# Mutations in a minibinder directed at an SRPBCC domain protein

A tyrosine at the start of a leucine-rich helix marked the binding site on the target, a ligand-binding SRPBCC domain-containing protein. The designs were 65-residue minibinders. All structures and effects on binding were computed, and none was measured.

Target sequence: MKVYKIETVQHVNATVEECWDFFSSPKNLQTITLDNMSFEIQDFDNKRMYPGQIISYTLKPLLGIKINWMTIITVSKENQYFVDEQRFGPYALWHHKHFFEPTATGTKMIDVVHYALPLGYLGRIMNSLIVKNKLKTIFDYRYNKIEELFNSKA

Starting binder: LIEKALKFFREFAEKIANGQDGKEFVRSYFGDDDDDDDDDFGNFTLEDAIRMIQILLILASADNQ

The predicted pose of the binder on its target:
């Protein structure tokens, strides 16, 4: 199984506590996901993030098509770092580490995603032709939304 | 390009659902590539073909505003 890595680094003008409060909430994560995808939380216990927590989503990329995604929070260290993983969904692997490091002017956020595609050899071809570049577009959208939310002055 | 990939995997999934070996479909589509070892090819499953279609659908919707 070929595992790919995406790593992003972004500085925000907010404290680590403010970043933690925002990014540890699945409802806030909806606001930085692509709006056109109909990303909807289906099952969430409304509790503060904890290891073992399950969050279920529905994505509707086209009318009449529904894709289920289940996330498990595997590690959570408040104001420092958490890990969410696909427990059920289309990727062969989706593992997302979130790091929050204080700086003199705010927070340095580091996101590391490890992913793998189904279908082995065919999946590797699809990563090269399509998936890698499309995921970059999605993470660039996320980066820009976070800039608007935390770093925009008008 | 992504629509062509979706068409490919839809046909791929249909062939697997009808009992065909996915390796045969790949070979018919791309031709023989002179691969000496075919033991690295796992069996392609209908479930994994559907998962690939789901990934491509998610990624295609990222371009729809």
């Amino acid at each position: 199984m070929k595992v790919y890595k995406i790593e992003t680094v972004q500085h925000v003008n907010a404290t680590v506590e403010e970043c933690w409060d925002f990014f540890s909430s699945p409802k806030n994560l909806q606001t930085i996901t692509l709006d056109n995808m109909s990303f909807e939380i289906q099952d969430f216990d409304n509790k503060r993030m904890y290891p073992g927590q399950i969050i279920s989503y529905t994505l509707k990329p086209l009318l009449g098509i529904k894709i289920n995604w289940m996330t498990i929070i595997t590690v959570s260290k408040e104001n420092q770092y958490f890990v969410d993983e696909q427990r059920f969904g289309p990727y062969a692997l989706w593992h997302h580490k979130h790091f929050f490091e204080p700086t003199a002017t705010g927070t340095k956020m580091i996101d590391v995603v490890h992913y793998a595609l189904p279908l082995g050899y065919l999946g590797r071809i699809m990563n090269s032709l399509i998936v890698k570049n499309k995921l970059k577009t999605i993470f660039d959208y996320r980066y820009n939304k976070i800039e608007e939310l935390f770093n925009s002055k008008a | 390009l992504i629509e062509k990939a979706l068409k490919f995997f839809r046909e791929f999934a249909e062939k697997i659902a009808n009992g065909q070996d996915g390796k045969e479909f790949v070979r018919s589509y791309f031709g023989d590539d002179d691969d000496d070892d075919d033991d690295d090819f796992g069996n392609f499953t209908l479930e994994d073909a559907i998962r690939m279609i789901q990934i491509l659908l998610i990624l295609a919707s990222a371009d729809n505003q």

In the starting model, the binder's first two helices and a long loop lay against target residues between Leu119 and Ile130. Its third helix ran from target Pro118 and Pro90 toward Met37 and Ile138. Each variant was made from, and compared with, the best design so far, called the baseline. Mutations always refer to the binder.

## p.Phe44Arg/p.Leu57Gln/p.Ala62Val

This variant was predicted to bind about as well as the starting design, which remained the baseline. In the loop, Arg44 gave up the phenylalanine's packing against target Leu119 and Leu122. In helix 3, Gln57 kept target Pro61 but lost Leu62 and Ile65, whereas Val62 added target Leu34 and Thr137 to its Ile138 contact. Gains and losses may have cancelled.

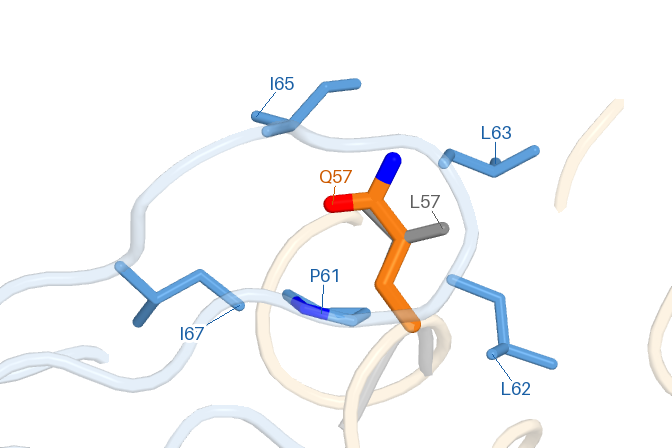
The p.Leu57Gln site near target Pro61, Leu62 and Ile65, with the old side chain gray, the new one orange and target residues blue. These views use one predicted model apiece and draw its polar contacts as dashes; the discussion ignores those that don't recur across predictions.

## p.Phe30Met/p.Phe44Leu/p.Arg51Leu/p.Gln54His

Far worse binding was predicted for this combination, and no reliable complex was obtained. In the baseline, helix 3 residue Arg51 hydrogen-bonded to the backbone of target Pro90 and Tyr91, which a leucine side chain cannot do, and Gln54 lay on target Ile67 and Pro90. Two aromatic rings near target Leu122 were also removed, so no single cause could be assigned.

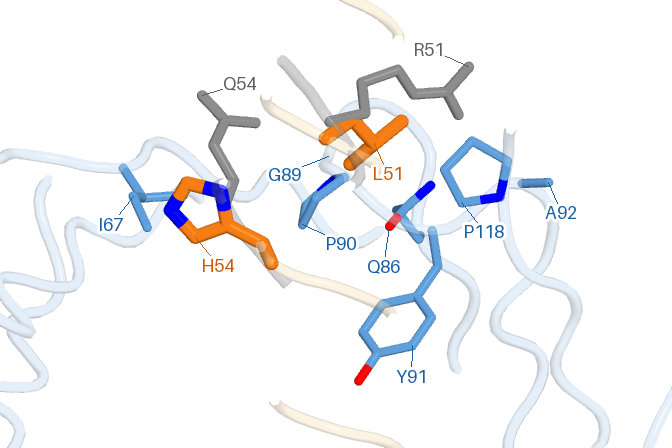
p.Arg51Leu/p.Gln54His laid onto the earlier design's pose, near target Ile67, Pro90 and Tyr91.

## p.Leu1Phe/p.Thr45Glu/p.Leu57Lys

These mutations were predicted to be damaging. The N-terminal leucine had rested on target Leu129 and Ile130, but Phe1 only grazed the latter. Lys57 traded target Pro61, Leu62 and Ile65 for Leu63, and loop position 45 stayed peripheral. Reduced hydrophobic packing was a plausible cause.

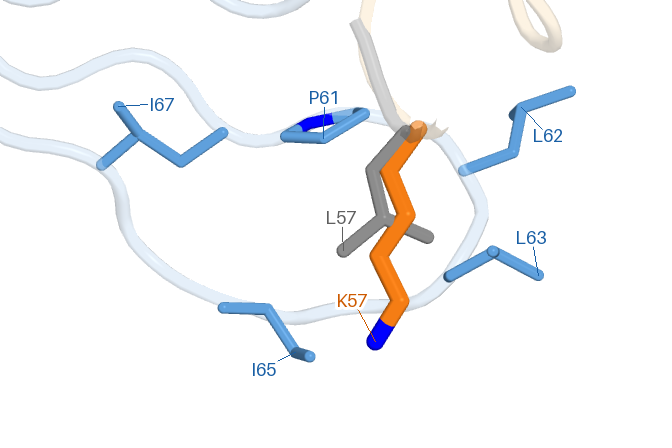
p.Leu57Lys beside target Pro61, Leu62, Leu63 and Ile65.

## p.Asp33Pro/p.Phe44Tyr/p.Asp48Asn

The variant was predicted to bind better and became the baseline. Loop residue Asp33 had made no lasting contact, whereas Pro33 packed against target Tyr121. Binder Phe30 also gained a backbone hydrogen bond to that tyrosine and packing on target Leu122 and Ile125. Tyr44 and, in helix 3, Asn48 kept their predecessors' partners. Proline may have steadied the loop, and a neutral amide may have suited nonpolar target Pro118 and Leu119 better than a carboxylate, but neither was tested alone.

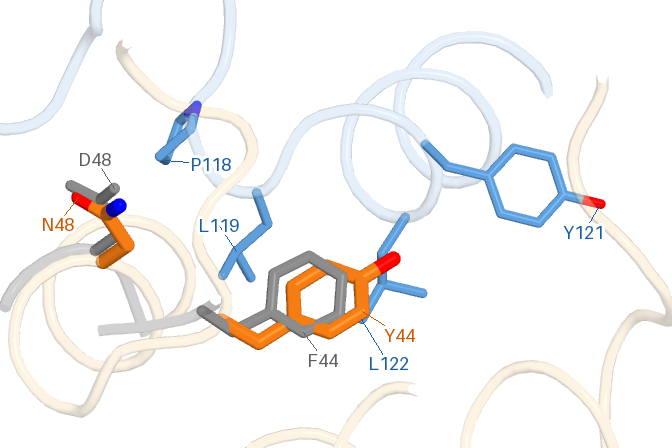
p.Phe44Tyr/p.Asp48Asn with target Pro118, Leu119, Tyr121 and Leu122.

## p.Leu56Tyr/p.Ile58Leu/p.Ala62Leu

This helix 3 variant was predicted to bind worse. Tyr56 stayed on target Ile130, Leu58 exchanged target Met37 for Pro61, and Leu62 added target Leu34, Lys134 and Thr137. In helix 1, however, Ile2 lost target Ile130 and Phe9 lost target Leu119 and Leu122. Bulk added to one helix may have unseated another.

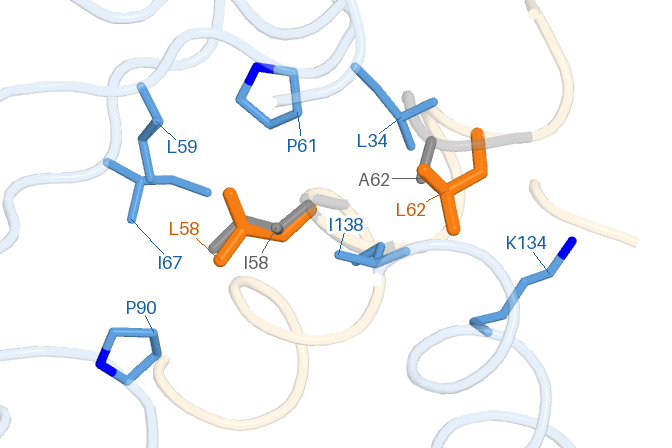
p.Ile58Leu/p.Ala62Leu among target Leu34, Leu59, Pro61, Ile67 and Ile138.

## p.Asp38Thr/p.Gly42Phe/p.Tyr44Trp/p.Leu59Val

Together these were predicted to be severely damaging, leaving no dependable model of the complex. Binder Leu59 in helix 3 had packed against target Val131, Lys134 and Leu135, which valine might be too short to reach. The other mutations fell in the loop, where Asp38 had no stable partner and larger side chains at 42 and 44 could have crowded target Leu119.

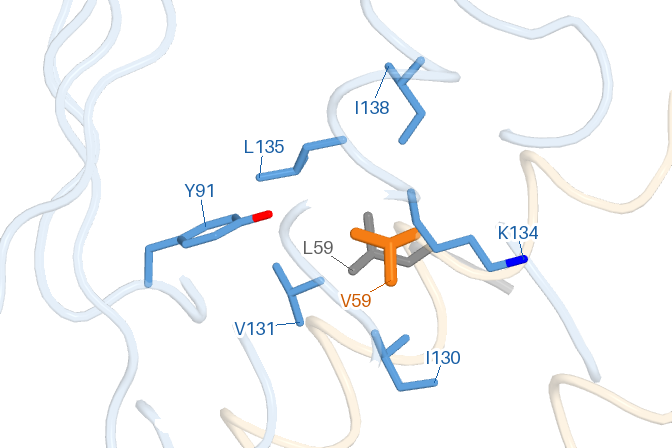
p.Leu59Val facing target Val131, Lys134 and Leu135.

## p.Asn43Leu/p.Arg51Ile/p.Gln54Leu/p.Ile55Leu

The prediction was for much worse binding, with no trustworthy placement of the binder. Loop residue Asn43 had only brushed target Leu119, but the three helix 3 residues all touched target Pro90, and Ile55 also met Tyr91, Leu117 and Pro118. Reshaping this cluster while removing the hydrogen bonds of Arg51 may have spoiled the fit.

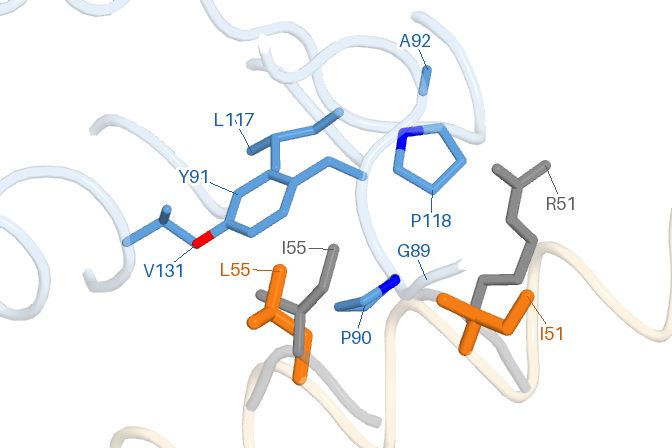
p.Arg51Ile/p.Ile55Leu near target Pro90, Tyr91, Leu117 and Pro118.

## p.Phe9Met

On its own, p.Phe9Met was predicted to be advantageous, and it was carried forward. This helix 1 position lost target Leu119 but kept Leu122 and Met126. Binder Phe8 now reached target Met126, and Tyr44 hydrogen-bonded to the backbone of target Leu122, although Arg51 lost target Pro118. A flexible, still hydrophobic side chain probably let its neighbors settle more closely.

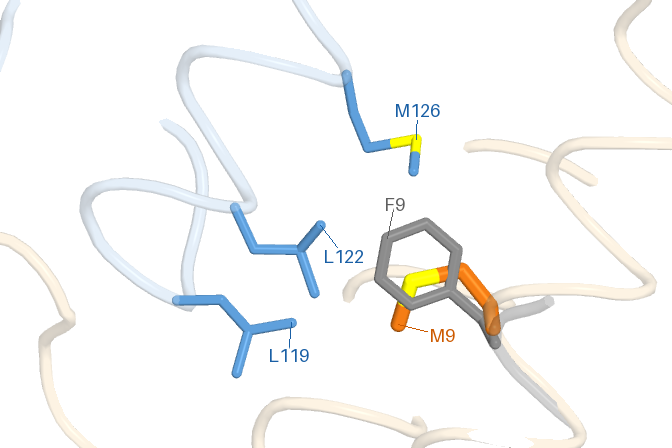
p.Phe9Met with target Leu119, Leu122 and Met126.

## p.Val26Trp

The p.Val26Trp variant was predicted to bind worse. Valine in helix 2 had packed against target Tyr121 and Leu122, while tryptophan held no stable contact. The backbones of binder Phe30, Gly31 and Asp32 all lost their hydrogen bonds to target Tyr121. Despite some new packing elsewhere, the large ring appeared to displace this segment.

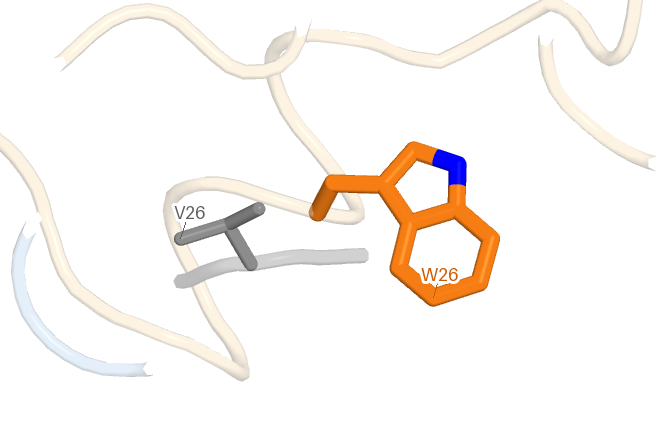
p.Val26Trp with the old binder laid onto the new pose and no target residue close enough to be drawn.

## p.Phe8Tyr/p.Phe12Val/p.Tyr44Val/p.Ala49Asp

A large loss of binding was predicted, and the complex could not be modelled with confidence. Helix 1 residues Phe8 and Phe12, with loop residue Tyr44, had covered target Leu119, Leu122 and Met126. The valines probably thinned this cover, while Asp49 in helix 3 introduced a charge where alanine had grazed target Leu119.

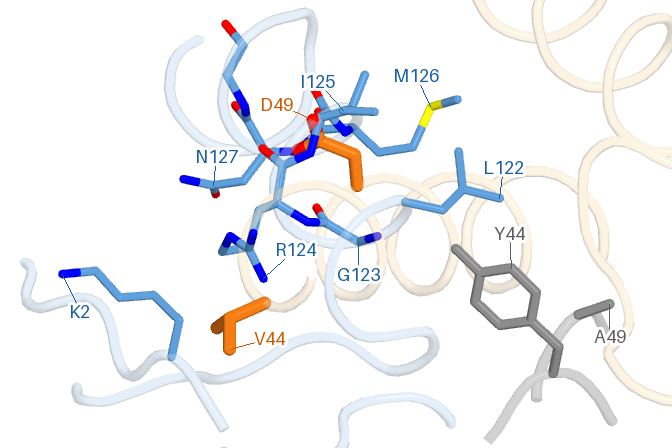
p.Tyr44Val/p.Ala49Asp laid onto the earlier design's pose, near target Leu122, Arg124 and Met126.

## p.Asp32Pro

This loop mutation was predicted to be tolerated, leaving the baseline unchanged. Position 32 hydrogen-bonded to target Tyr121 through its backbone both before and after, which suggested that the acidic side chain was dispensable.

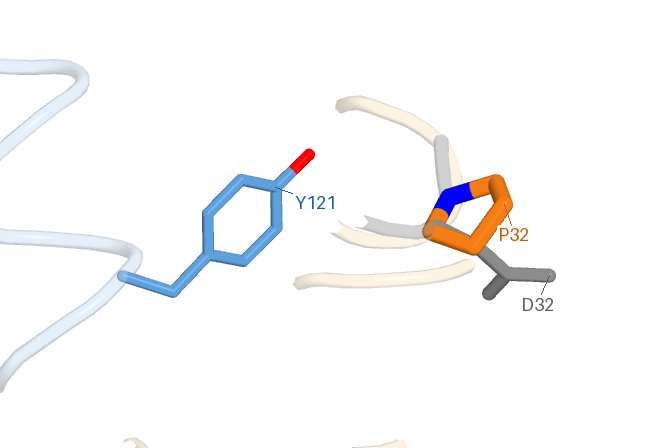
p.Asp32Pro next to target Tyr121.

## p.Met9Gln/p.Leu57Ile/p.Ile58Val

Worse binding was predicted for this variant. Gln9 still touched target Leu122 and Met126, but put a polar amide on a nonpolar surface, and binder Phe8 lost target Met126. Ile57 kept target Pro61, while the shorter Val58 exchanged target Ile67 for Leu59. Either the polarity or the shortening could have contributed.

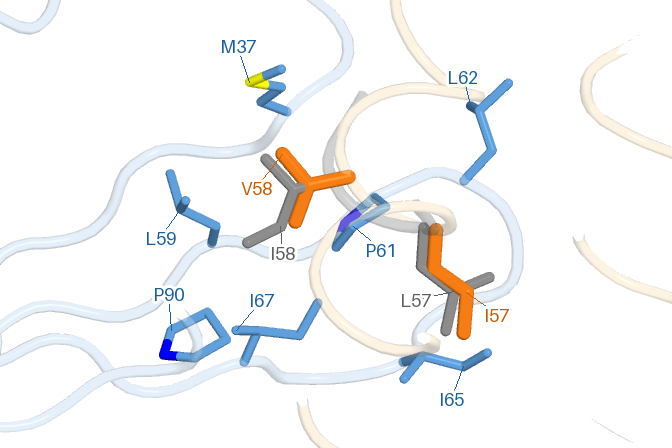
p.Leu57Ile/p.Ile58Val near target Met37, Leu59, Pro61 and Ile67.

## p.Arg51Tyr/p.Leu57Arg/p.Ser61Arg/p.Gln65Leu

The set was predicted to be neutral and was not retained. Tyr51 kept target Pro90 but lost the arginine's hydrogen bonds, and Arg57 left target Pro61. Meanwhile, Arg61 moved from target Asn36 and Pro61 to Met37 and Leu59, hydrogen-bonding to the Lys60 backbone, and C-terminal Leu65 added target Tyr141. The bonds of Arg51 were thus not indispensable, perhaps because the new contacts compensated.

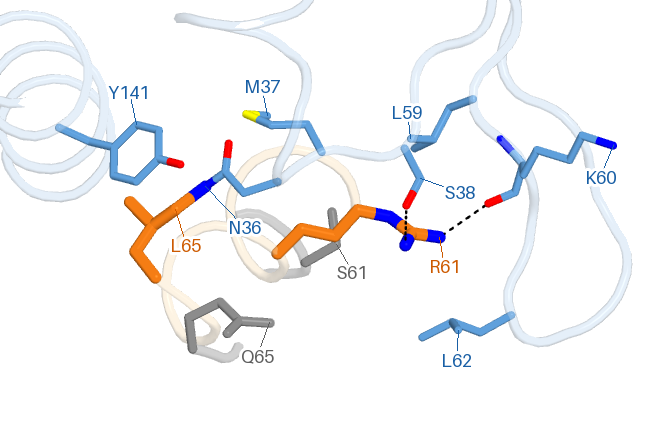
p.Ser61Arg/p.Gln65Leu with target Asn36, Met37, Leu59, Lys60 and Tyr141.

## p.Asn48Phe

By itself, p.Asn48Phe was predicted to be highly damaging, and no credible bound structure emerged. Asparagine had sat against target Pro118 and Leu119. Although both are nonpolar, the space beside them was probably too tight for a phenyl ring.

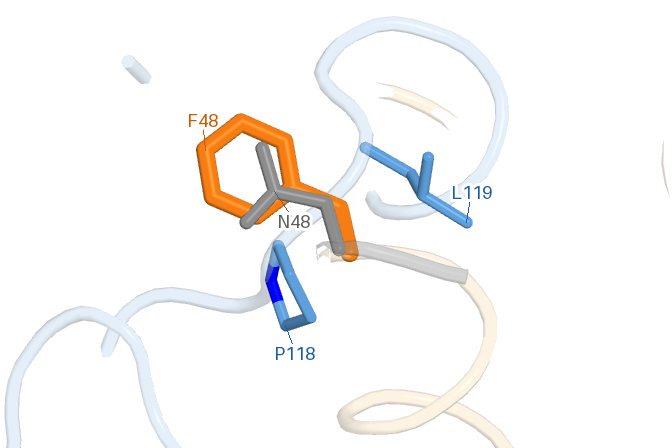
p.Asn48Phe beside target Pro118 and Leu119.

## p.Phe8Tyr/p.Phe12Gln/p.Ser61Thr

This variant was predicted to bind far worse, without a reliable docked position. Both helix 1 mutations added polar groups where phenylalanines had covered target Leu119, Leu122 and Met126. Thr61 added a branch near target Asn36 and Pro61. Both variants that altered Phe8 and Phe12 fared badly, implicating the pair without separating their roles.

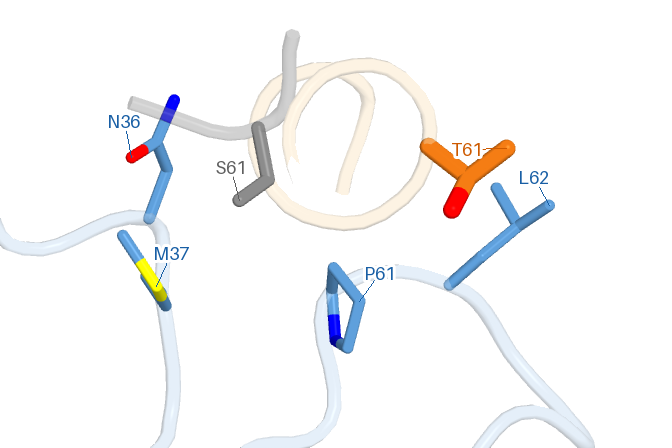
p.Ser61Thr laid onto the earlier design's pose, near target Asn36, Met37 and Pro61.

## p.Asp32Pro/p.Phe41Trp/p.Leu59Phe/p.Ala62Met

Better binding was predicted for this combination, which became the baseline. Pro32, neutral when tested alone, kept its hydrogen bond. Loop residue Trp41 retained packing on target Tyr121 and added a backbone-to-backbone hydrogen bond with it, while the backbone of binder Asp40 engaged target Arg124. In helix 3, Phe59 extended to target Ile138, and Met62 added target Leu34 and Met37. Fuller packing and the new loop bonds plausibly outweighed a few contacts lost elsewhere, though individual contributions were unresolved.

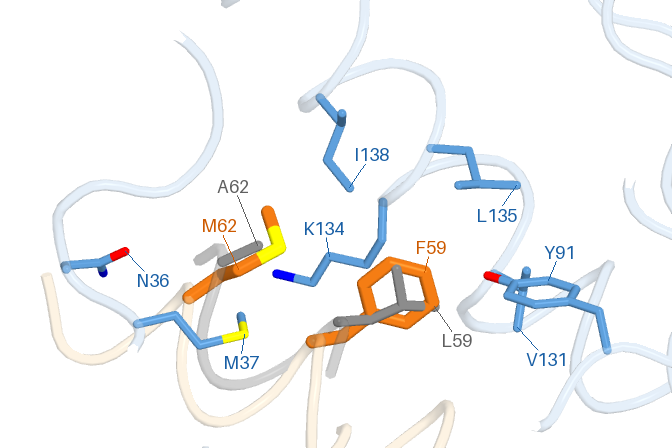
p.Leu59Phe/p.Ala62Met among target Met37, Val131, Lys134, Leu135 and Ile138.

## p.Ile2Leu

Little change in binding was predicted for p.Ile2Leu, and it was not kept. Either isomer at this helix 1 position packed against target Ile130, so branching seemed unimportant here.

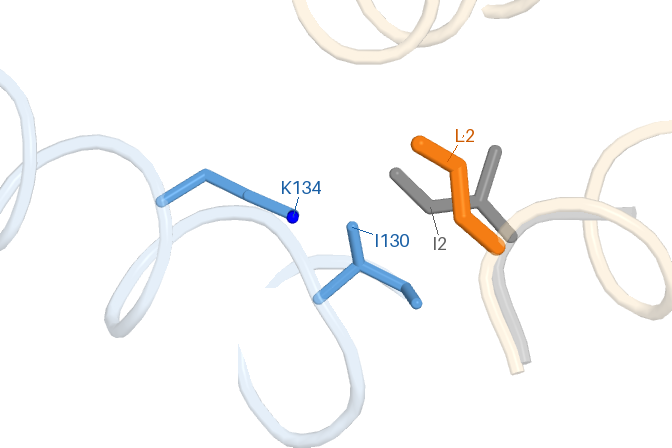
p.Ile2Leu near target Ile130 and Lys134.

## p.Ala5Ser/p.Ala49Val/p.Arg51Leu/p.Gln54Glu

These mutations were predicted to be damaging. In helix 1, Ser5 loosened the alanine's contact with target Met126. Leu51 kept target Pro90 and Pro118 but lost hydrogen bonds to the backbone of target Gly89, Pro90 and Tyr91, and Glu54 placed a charge against target Ile67 and Pro90. New packing of Val49 on target Leu119 apparently did not compensate.

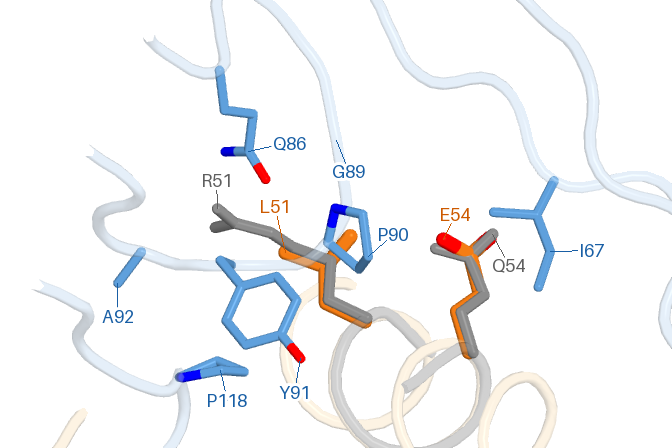
p.Arg51Leu/p.Gln54Glu with target Ile67, Gly89, Pro90, Tyr91 and Pro118.

## The final design and the preferences of the site

The best design carried p.Phe9Met/p.Asp32Pro/p.Asp33Pro/p.Phe41Trp/p.Phe44Tyr/p.Asp48Asn/p.Leu59Phe/p.Ala62Met. It was predicted to bind far better than the starting design, with a confidently modelled interface.

Final binder: LIEKALKFMREFAEKIANGQDGKEFVRSYFGPPDDDDDDDWGNYTLENAIRMIQILLIFASMDNQ

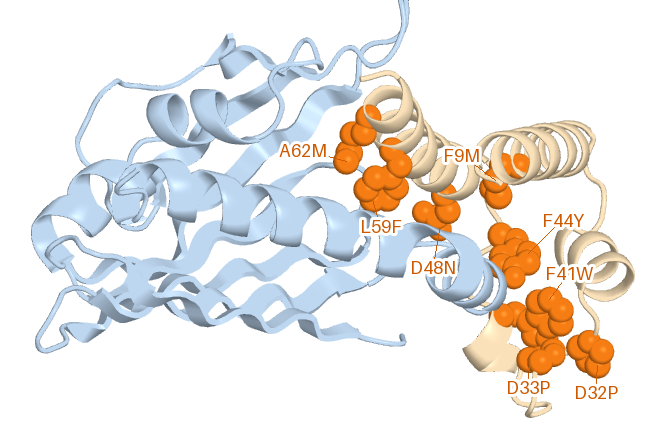
The final complex, with the target pale blue, the binder pale orange and side chains that differ from the start as orange spheres.

The predictions favored hydrophobic cover over target Leu119, Leu122 and Met126, supplied by binder Phe8, Phe12, Tyr44 and Met52, with flexible methionine preferred to phenylalanine at 9. Around target Tyr121, they favored a compact Val26 and a loop offering backbone hydrogen bonds, with packing from Pro33 and Trp41. Along helix 3, the favored design had a small neutral Asn48, Arg51 bonded to the target backbone around Pro90, isoleucines at 55 and 58, and large hydrophobic Phe59 and Met62 toward target Ile138. Positions 2 and 32 tolerated the substitutions tried.

The clearest changes to avoid were tryptophan at 26 and phenylalanine at 48, each predicted to be damaging alone. On the weaker evidence of combined mutations, the predictions also disfavored smaller or more polar side chains on the helix 1 contact face, an aliphatic residue at 51, and valine at 58 or 59.